An arginine projects from the largely helical binding site of the target, a putative transcriptional regulator from Erythrobacter, and in the starting model it met both the backbone and an acidic side chain of an 87-residue minibinder. All structures and binding effects described here were computed, and none was measured in a laboratory.

Target sequence: MRSASFDKGEVIDSIMRAFWEHGYEATSIQTLEAATGLKRQSLYNAFGNKDAMFELAADRYDLVVSRRLLAALDNDDPRAALSDFFAAQLAVLEDAGQPAGCFVAGGQQELANRADTAIGEKMSALIGVQYSALVAAFERWKEQGALTDDADPQALAGAVMALVRGQSVLGRSQSASDIIARTAKTLPDLFERYYAH

Starting binder: SNKFVLYYLLHILKKGLKKGEDAKDVIKKVKKEAEKKKKFIKEFADDLDEDEVKKALSYLDEIIKAAENLSSEPDLYELIAFIARRI

This is the structural model for those sequences.
Amino acid sequence: MRSASFDKGEVIDSIMRAFWEHGYEATSIQTLEAATGLKRQSLYNAFGNKDAMFELAADRYDLVVSRRLLAALDNDDPRAALSDFFAAQLAVLEDAGQPAGCFVAGGQQELANRADTAIGEKMSALIGVQYSALVAAFERWKEQGALTDDADPQALAGAVMALVRGQSVLGRSQSASDIIARTAKTLPDLFERYYAH
Amino acid sequence: SNKFVLYYLLHILKKGLKKGEDAKDVIKKVKKEAEKKKKFIKEFADDLDEDEVKKALSYLDEIIKAAENLSSEPDLYELIAFIARRI
């Protein structure tokens, strides 16, 4: 097969953005043809069916977005780590080159009733990755003495996820851009009582 | 960080355990998903630097090797512990 006009990296990014913008159900094969510039036979041959393309889109999002957000948590200073994490989240929401909102937040809401399908399991796994990474970070900080004794890593990880999801929902509205930017600067301070100093 | 693949596979293991799925099936699923993630990284992660790719593939290879010939519920717990120690 000759694919001289076909860069897989650019094509998977276009597929990811289509699902990110429109969601799973509203993204038809015609939408994917328009987004990629490829005919459906080329898409099917390279990437599989719609569900397979959605799974690849989720993997691409995990690689490009989630991995970079989670890297902020590798800092041993929880205040600095959470500050960097929320700043990175804001940068994702403000990126004019990407769709509004969050692929994971949107997929979580849309596919809640499909938990026993491959695409539902994929969304569950992406959510699980984010939660488990946050729990692990809070557990490490507590073990290191960087958090107060009453800090509950699972509860604090859940609170961070709720804030991220709320920011993602607000990020779907351009009229909320000032709210998001202003709120993002305050988010690390909401955890002030849990930093041990 | 390069640990995103570890969190992904750990989630699958813990979910299967919590749902009471057959250990052989859960371990087979994790191995299959690790192989799929390896293929994905090799094919679609050309915008990562070489060290990040190498580390992610190394984690996946370790997990695939650790999962070989495992099939029992005690093996499932050992695989969970194996992955968790690398986080």
């Amino acid at each position: 097969m000759r694919s001289a006009s076909f860069d897989k990296g650019e094509v998977i990014d276009s597929i990811m953005r289509a699902f990110w913008e429109h969601g799973y159900e509203a993204t038809s094969i015609q939408t994917l043809e328009a987004a990629t510039g490829l005919k459906r036979q080329s898409l099917y041959n390279a990437f599989g069916n719609k569900d397979a393309m959605f799974e690849l889109a989720a993997d691409r999002y995990d690689l490009v977005v989630s991995r970079r957000l989670l890297a902020a948590l590798d800092n041993d200073d929880p205040r600095a780590a959470l500050s960097d994490f929320f700043a990175a989240q804001l940068a994702v929401l403000e990126d004019a080159g990407q769709p509004a909102g969050c692929f994971v937040a949107g997929g979580q809401q849309e596919l809640a009733n499909r938990a026993d399908t491959a695409i539902g399991e994929k969304m569950s796994a992406l959510i699980g990755v984010q939660y488990s990474a946050l729990v692990a970070a809070f557990e490490r900080w507590k073990e290191q003495g960087a958090l107060t004794d009453d800090a509950d890593p699972q509860a604090l990880a859940g609170a961070v996820m709720a804030l991220v999801r709320g920011q993602s929902v607000l990020g779907r509205s351009q009229s909320a851009s000032d709210i998001i930017a202003r709120t993002a600067k305050t988010l690390p301070d909401l955890f002030e009582r849990y930093y041990a100093h | 960080s390069n640990k995103f693949v570890l969190y992904y596979l750990l989630h699958i293991l813990k979910k299967g355990l919590k749902k009471g799925e057959d250990a052989k099936d859960v371990i087979k699923k994790v191995k299959k998903e690790a192989e799929k993630k390896k293929k994905f990284i090799k094919e679609f992660a050309d915008d990562l630097d070489e060290d990040e790719v190498k580390k992610a593939l190394s984690y996946l290879d370790e997990i695939i090797k650790a999962a070989e010939n495992l099939s029992s519920e005690p093996d499932l717990y050992e695989l969970i512990a194996f992955i968790a120690r690398r986080i």

That arginine was the target's Arg60. Binder helix 2 lay across the surrounding surface, while helix 1 covered the target's Ser124 to Ala136. Each round mutated the best design so far and was compared with it. Mutations were carried forward only where stated.

In round 1, Lys15→Leu + Asp51→Glu left the predicted stability of the complex about the same. Lys15, in helix 1, had hydrogen-bonded to the target's Ser124, which leucine only grazed, so that bond seemed dispensable. Position 51, in helix 3, made no lasting target contact with either side chain.

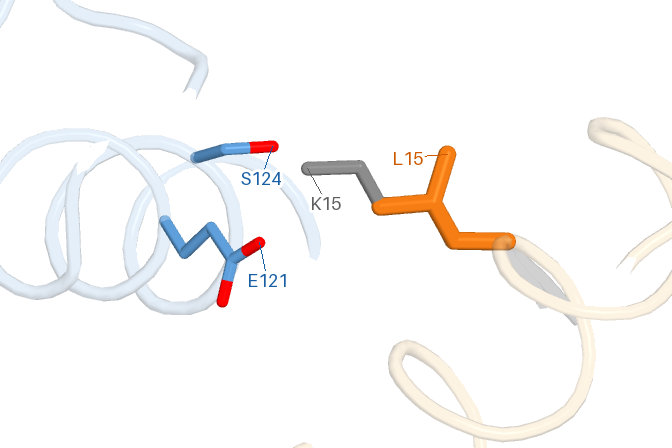
Lys15→Leu near the target's Glu121 and Ser124, with the old side chain gray, the new one orange and target residues blue. Here and below, any dashes link polar atoms that lie close in one sampled model; the text follows the consensus of the predictions, so the two can differ.

Round 2, Tyr7→Asn + Glu52→Leu, was predicted to destabilize the complex greatly. Tyr7, in helix 1, had covered the target's Val129, Ser132, Ala133 and Ala136, a mostly nonpolar patch that the short, polar asparagine hardly reached. In helix 3, Leu52 rested against the target's Arg67 but could not keep the salt bridge of Glu52. Either loss may have mattered.

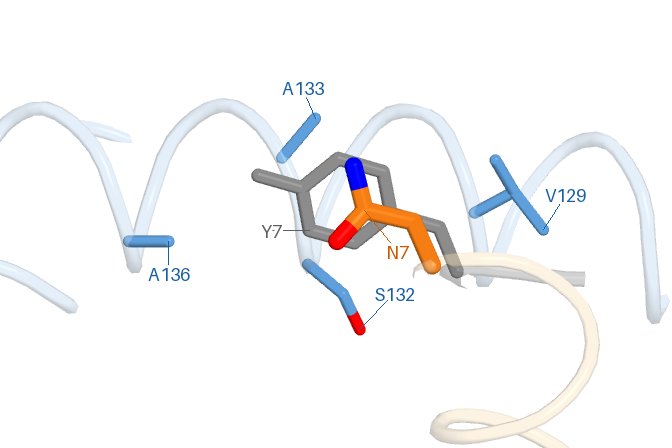
Tyr7→Asn beside the target's Val129, Ser132, Ala133 and Ala136.

For Lys15→Arg + Lys29→Leu + Lys37→Thr, in round 3, the prediction was a large destabilization. Arg15 only brushed the target's Ser124 and Glu121. In helix 2, Lys29 had paired with the target's Glu121, and Lys37 with its Asp59 and Asp62, and both replacements lost contact. Removing these complementary charges together was a plausible cause.

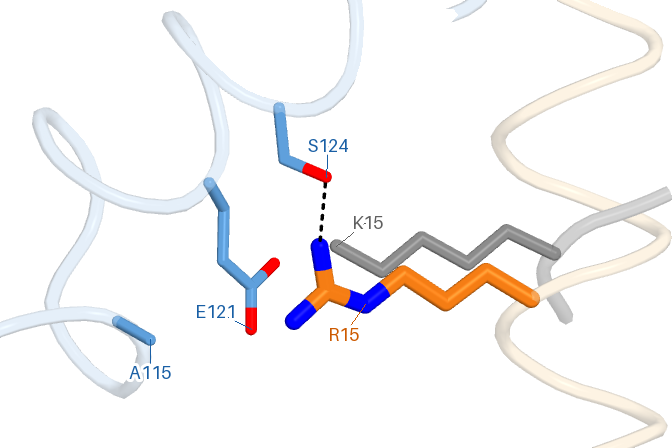
Lys15→Arg with the target's Ala115, Glu121 and Ser124.

Round 4 combined Lys36→Arg + Phe44→Tyr + Asp47→Asn, with little predicted effect. In helix 2, Arg36 switched salt bridges from the target's Glu55 to Asp59. Tyr44 lost the target's Phe47 but kept its Lys8 and Ile12 and the backbone hydrogen bond to Arg60. The neutral Asn47, in the following loop, gave up a salt bridge to Arg60, apparently a tolerable loss.

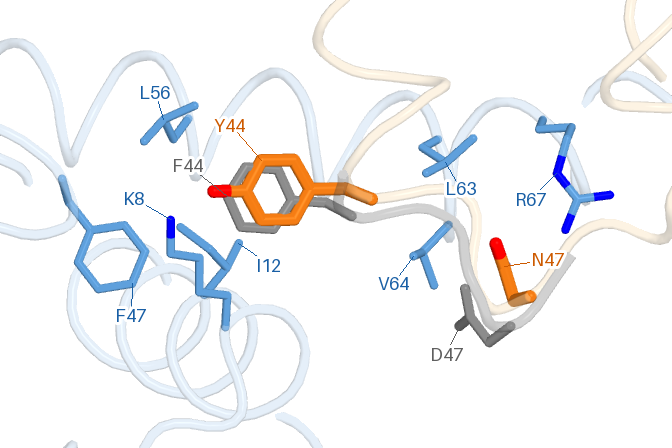
Phe44→Tyr and Asp47→Asn among the target's Lys8, Ile12, Phe47, Leu56, Leu63, Val64 and Arg67.

Tyr8→Arg + Glu43→Thr + Phe44→Leu, in round 5, was predicted to destabilize the complex. Tyr8, in helix 1, had hydrogen-bonded to the target's Lys122 and packed against Ala125 and Val129. Arginine gained salt bridges to the target's Asp59 and Asp62, but placed positive charge beside Lys122. Leu44 no longer reached the target's Ile12 or Phe47, and Thr43 lost a marginal contact. The new ion pairs may not have made up for removing the aromatic rings.

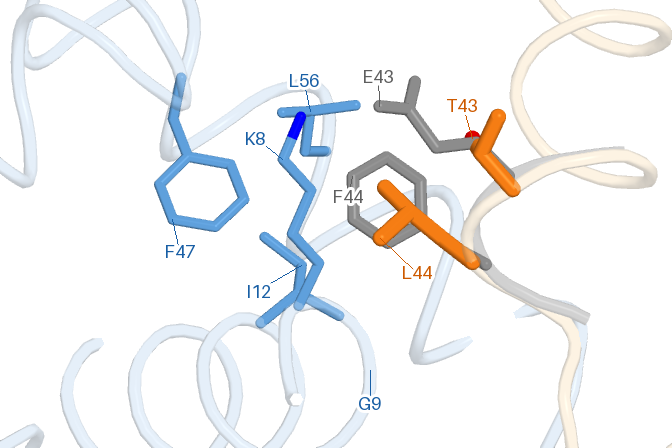
Phe44→Leu and Glu43→Thr near the target's Lys8, Gly9, Ile12, Phe47 and Leu56.

In round 6, Tyr7→Ile + Phe44→Tyr also brought a predicted destabilization. Ile7 kept the target's Val129, Ser132 and Ala133 but fell short of Ala136. Tyr44 retained the contacts of phenylalanine and added the target's Leu56. Since Tyr44 had been tolerated in round 4, the shorter, branched isoleucine was the likelier cause, although it was not tested alone.

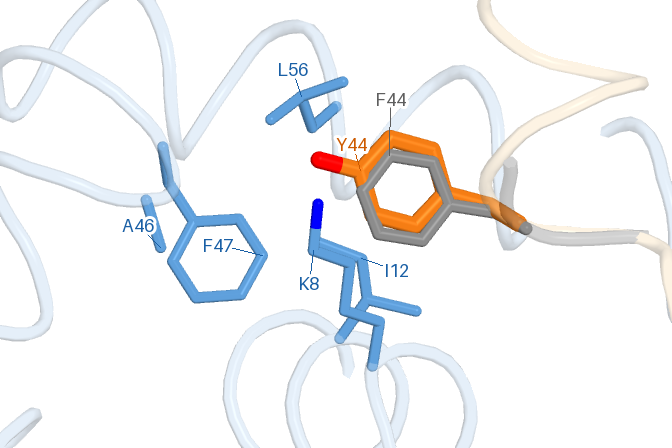
Phe44→Tyr with the target's Lys8, Ile12, Ala46, Phe47 and Leu56.

Round 7, Tyr7→Phe + Lys19→Asn + Glu43→Lys, made no clear difference to predicted stability. Phe7 covered the same patch as tyrosine, suggesting that the hydroxyl was unnecessary. Asn19, in helix 1, lost a faint contact with the target's Asp116, and position 43 still only skimmed the target's Lys8.

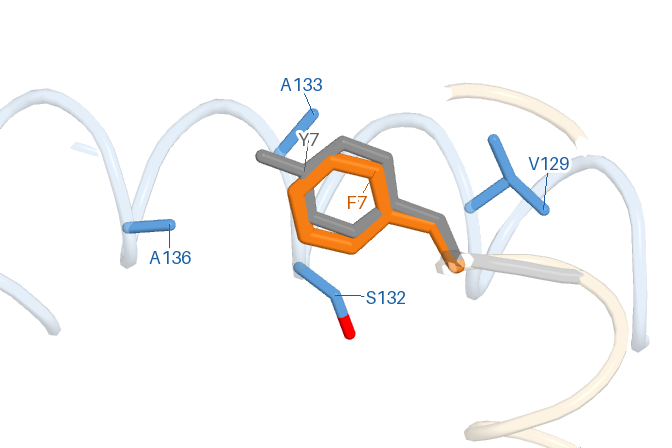
Tyr7→Phe against the target's Val129, Ser132, Ala133 and Ala136.

With Tyr7→Phe + Lys36→Asp + Asp47→Glu, in round 8, the complex was predicted to be about as stable as before. Phe7 again preserved the packing, and Glu47 kept the salt bridge to the target's Arg60. Asp36 lost the pairing with the target's Glu55, which therefore appeared expendable. The binder's Phe44 also shifted toward the target's Gly9 and Leu63, losing its backbone hydrogen bond.

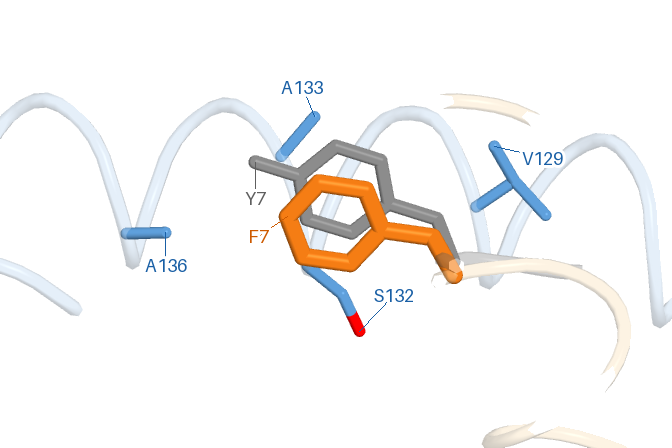
Tyr7→Phe beside the target's Val129, Ser132, Ala133 and Ala136.

Ser1→Trp + His11→Tyr, in round 9, was roughly neutral in the prediction. At the N-terminus, Trp1 replaced a backbone hydrogen bond to the target's Arg67 with packing against Leu63 and Arg67 and a hydrogen bond to Asp62. In helix 1, Tyr11 kept histidine's packing on the target's Ser124, Ala125 and Gly128, but bonded only to the Ser124 backbone. Gains and losses may have cancelled.

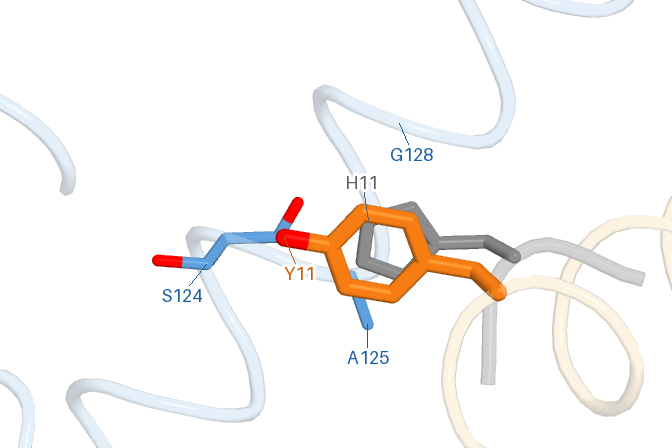
His11→Tyr over the target's Ser124, Ala125 and Gly128.

Round 10, Tyr7→Arg + Ala45→Gly + Asp49→Thr, was predicted to stabilize the complex and became the best design so far. Arg7 packed against the target's Val129, Ser132 and Ala133 and hydrogen-bonded to Ser132, as suits a long aliphatic stem with a polar tip. Reaching Ala136 was thus apparently not essential. The loop residues 45 and 49 made little or no contact before or after, but nearby Asp47 gained the target's Leu63 and Val64 and a salt bridge to Arg67. The benefit could have come from either region.

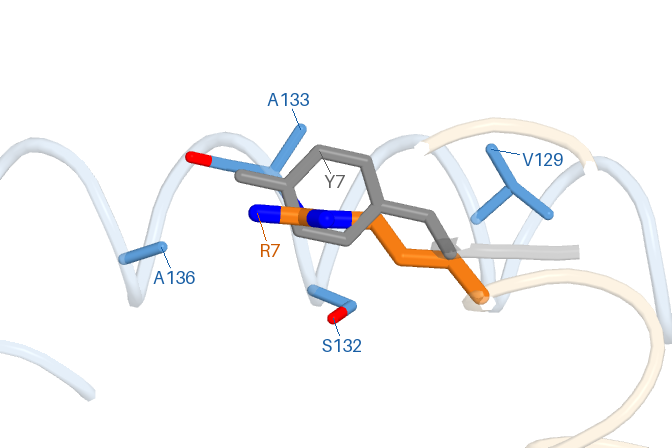
Tyr7→Arg with the target's Val129, Ser132, Ala133 and Ala136.

In round 11, His11→Asn + Lys15→Met + Phe40→Met was predicted to destabilize the complex. Asn11 withdrew from the target's Ser124 and Ala125, holding only Gly128, while Met15 traded a hydrogen bond for packing on Ser124 and Ala125. In helix 2, Phe40 had lain across the target's Asp59, Arg60 and Leu63, whereas methionine touched Leu56 and Asp59. Reduced coverage at position 11 or 40 may have been responsible.

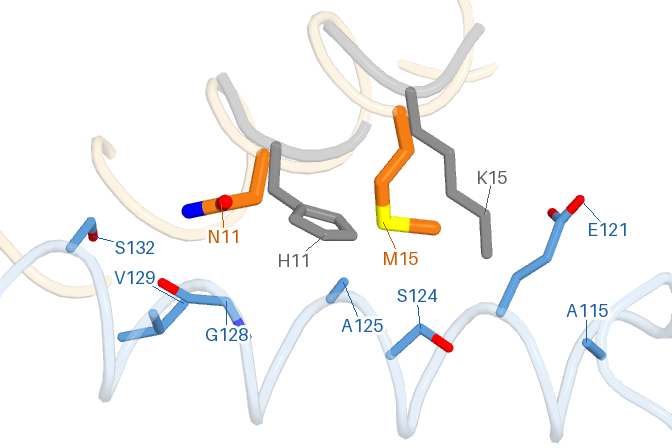
His11→Asn and Lys15→Met near the target's Ala115, Glu121, Ser124, Ala125, Gly128, Val129 and Ser132.

His11→Gln + Lys15→Leu, in round 12, gave a predicted stabilization and was carried forward as the best design so far. Both positions gave up hydrogen bonds to the target's Ser124. Instead, Gln11 packed against the target's Ala125, Gly128 and Val129, and Leu15 against Ser124 and Ala125. The binder's Lys19 gained bonds to the target's Glu121 and Ala115 backbone. Close packing seemed to suit these small target residues, though Leu15 had brought no gain in round 1 and may depend on its neighbors.

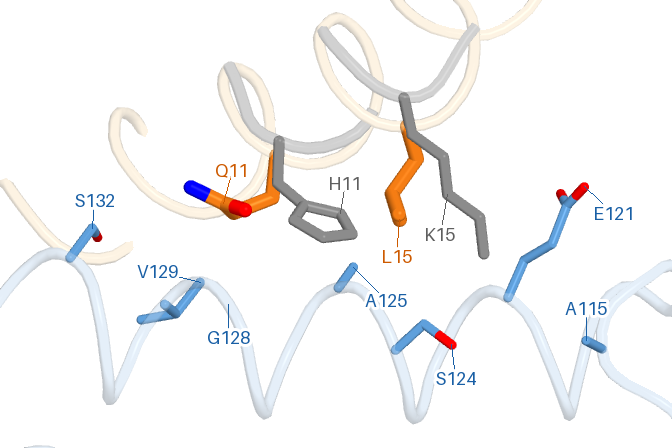
His11→Gln and Lys15→Leu near the target's Ala115, Glu121, Ser124, Ala125, Gly128, Val129 and Ser132.

Round 13, Ser1→Phe + Arg7→Leu + Lys37→Gly, was predicted to destabilize the complex severely. Phe1 gained packing on the target's Leu63 and Arg67, but the binder's Phe4 lost Leu63. Leu7 kept the target's Val129 and lost Ala133. Gly37 abolished the salt bridge to the target's Asp59 and may also have weakened helix 2. Their separate effects remained unresolved.

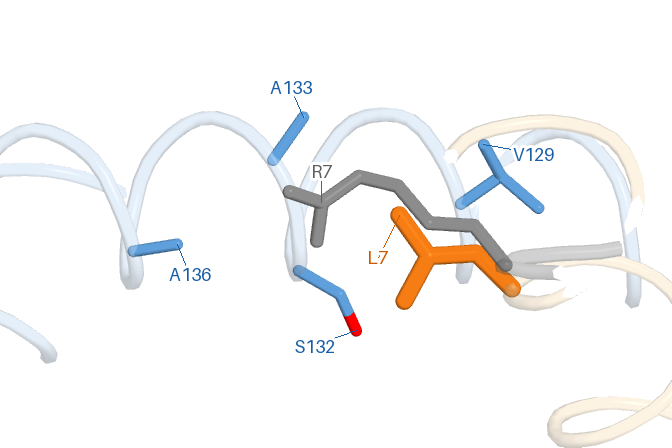
Arg7→Leu beside the target's Val129, Ser132, Ala133 and Ala136.

In round 14, Asp51→Glu + Arg85→Glu had little effect on predicted stability. These positions, in helices 3 and 4, made no lasting target contact before or after, which probably explains why even a charge reversal was tolerated.

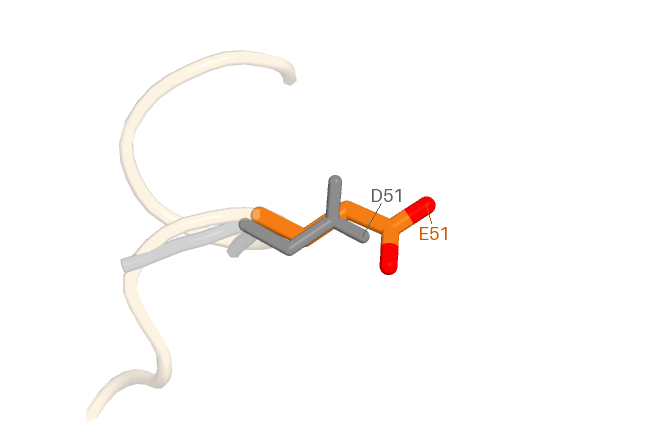
Asp51→Glu, with no target residue close enough to draw.

Predicted stability was likewise about unchanged by Leu13→Ala + Ala84→Ser in round 15. Neither position, in helices 1 and 4, engaged the target with its old or new side chain.

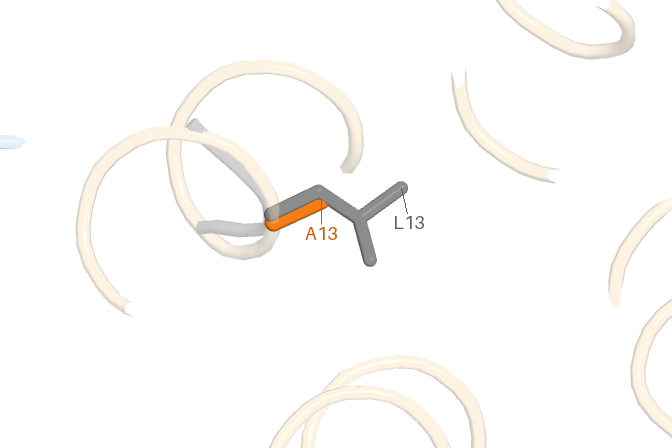
Leu13→Ala, with no target residue near enough to show.

Round 16, Phe4→Glu + Tyr8→Glu, was predicted to destabilize the complex strongly. In helix 1, Phe4 had packed against the target's Leu63 and Arg67, and Tyr8 against its Lys122, Ala125, Leu126 and Val129. Both glutamates packed only on Val129. Glu8 formed a salt bridge with Lys122 but sat near the target's Asp59. Placing charges on this largely nonpolar surface probably cost more than the ion pair returned.

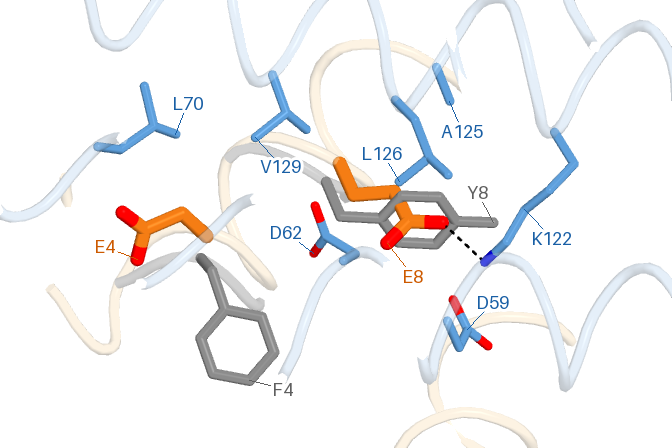
Tyr8→Glu and Phe4→Glu among the target's Asp59, Asp62, Leu70, Lys122, Ala125, Leu126 and Val129.

For Asn2→Ser + Glu21→Lys, in round 17, no clear change in stability was predicted. Position 2 stayed clear of the target. In the loop after helix 1, Lys21 turned a like-charge approach to the target's Glu121 into a salt bridge, which was perhaps too exposed to help.

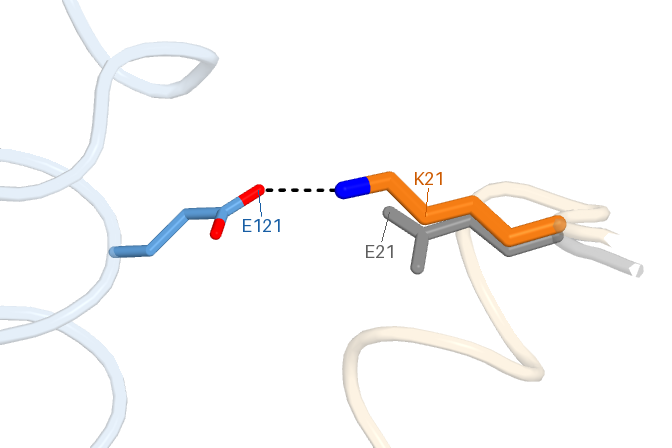
Glu21→Lys beside the target's Glu121.

Lys14→Leu + Glu21→Lys, in round 18, also left the predicted stability much as it was. Position 14, in helix 1, did not engage the target in either form. Lys21 again paired with the target's Glu121 without evident benefit.

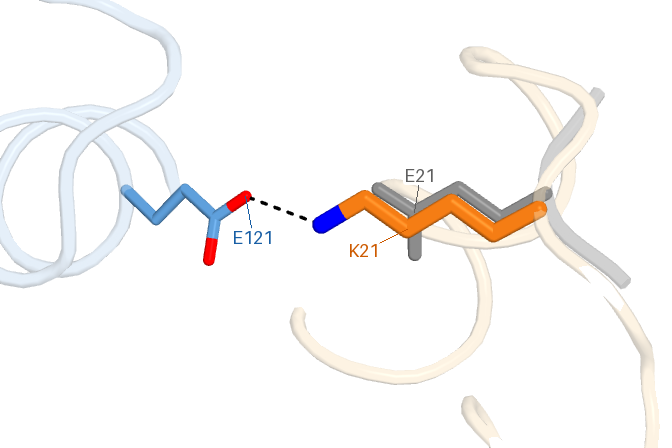
Glu21→Lys with the target's Glu121.

The best design overall came from round 12 and carried Tyr7→Arg + His11→Gln + Lys15→Leu + Ala45→Gly + Asp49→Thr. It was predicted to form a far more stable complex than the starting binder, with a confidently modelled interface.

Final binder: SNKFVLRYLLQILKLGLKKGEDAKDVIKKVKKEAEKKKKFIKEFGDDLTEDEVKKALSYLDEIIKAAENLSSEPDLYELIAFIARRI

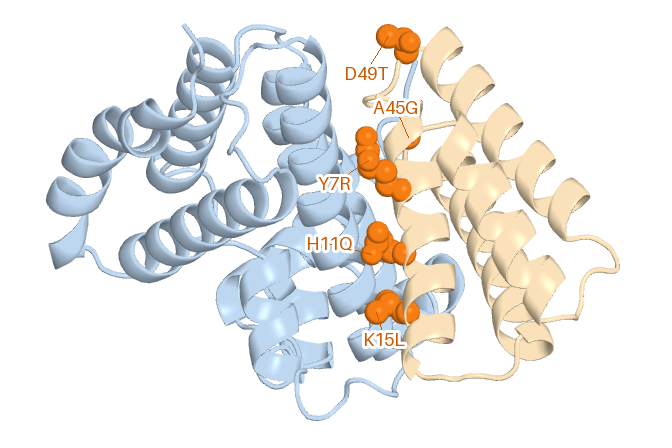
The final complex, with the target pale blue, the binder pale orange and side chains that differ from the start as orange spheres.

Although mutations were always tested in groups, the predictions favored broad packing by helix 1. They supported aromatic residues at binder positions 4 and 8, against the target's Leu63 and Val129, and arginine or an aromatic ring at 7. Gln11 together with Leu15 suited the small residues from the target's Ser124 to Val129. In helix 2, they favored aromatic rings at 40 and 44, facing the target's Leu63 and Ile12, and retaining Lys37, and possibly Lys29, opposite its Asp59 and Glu121. Designs fared worse in the predictions when they carried charges at 4 or 8, shorter side chains at 7, asparagine at 11, nonaromatic residues at 40 or 44, or no lysine at 37. An added salt bridge at the rim and changes away from the interface offered no predicted gain.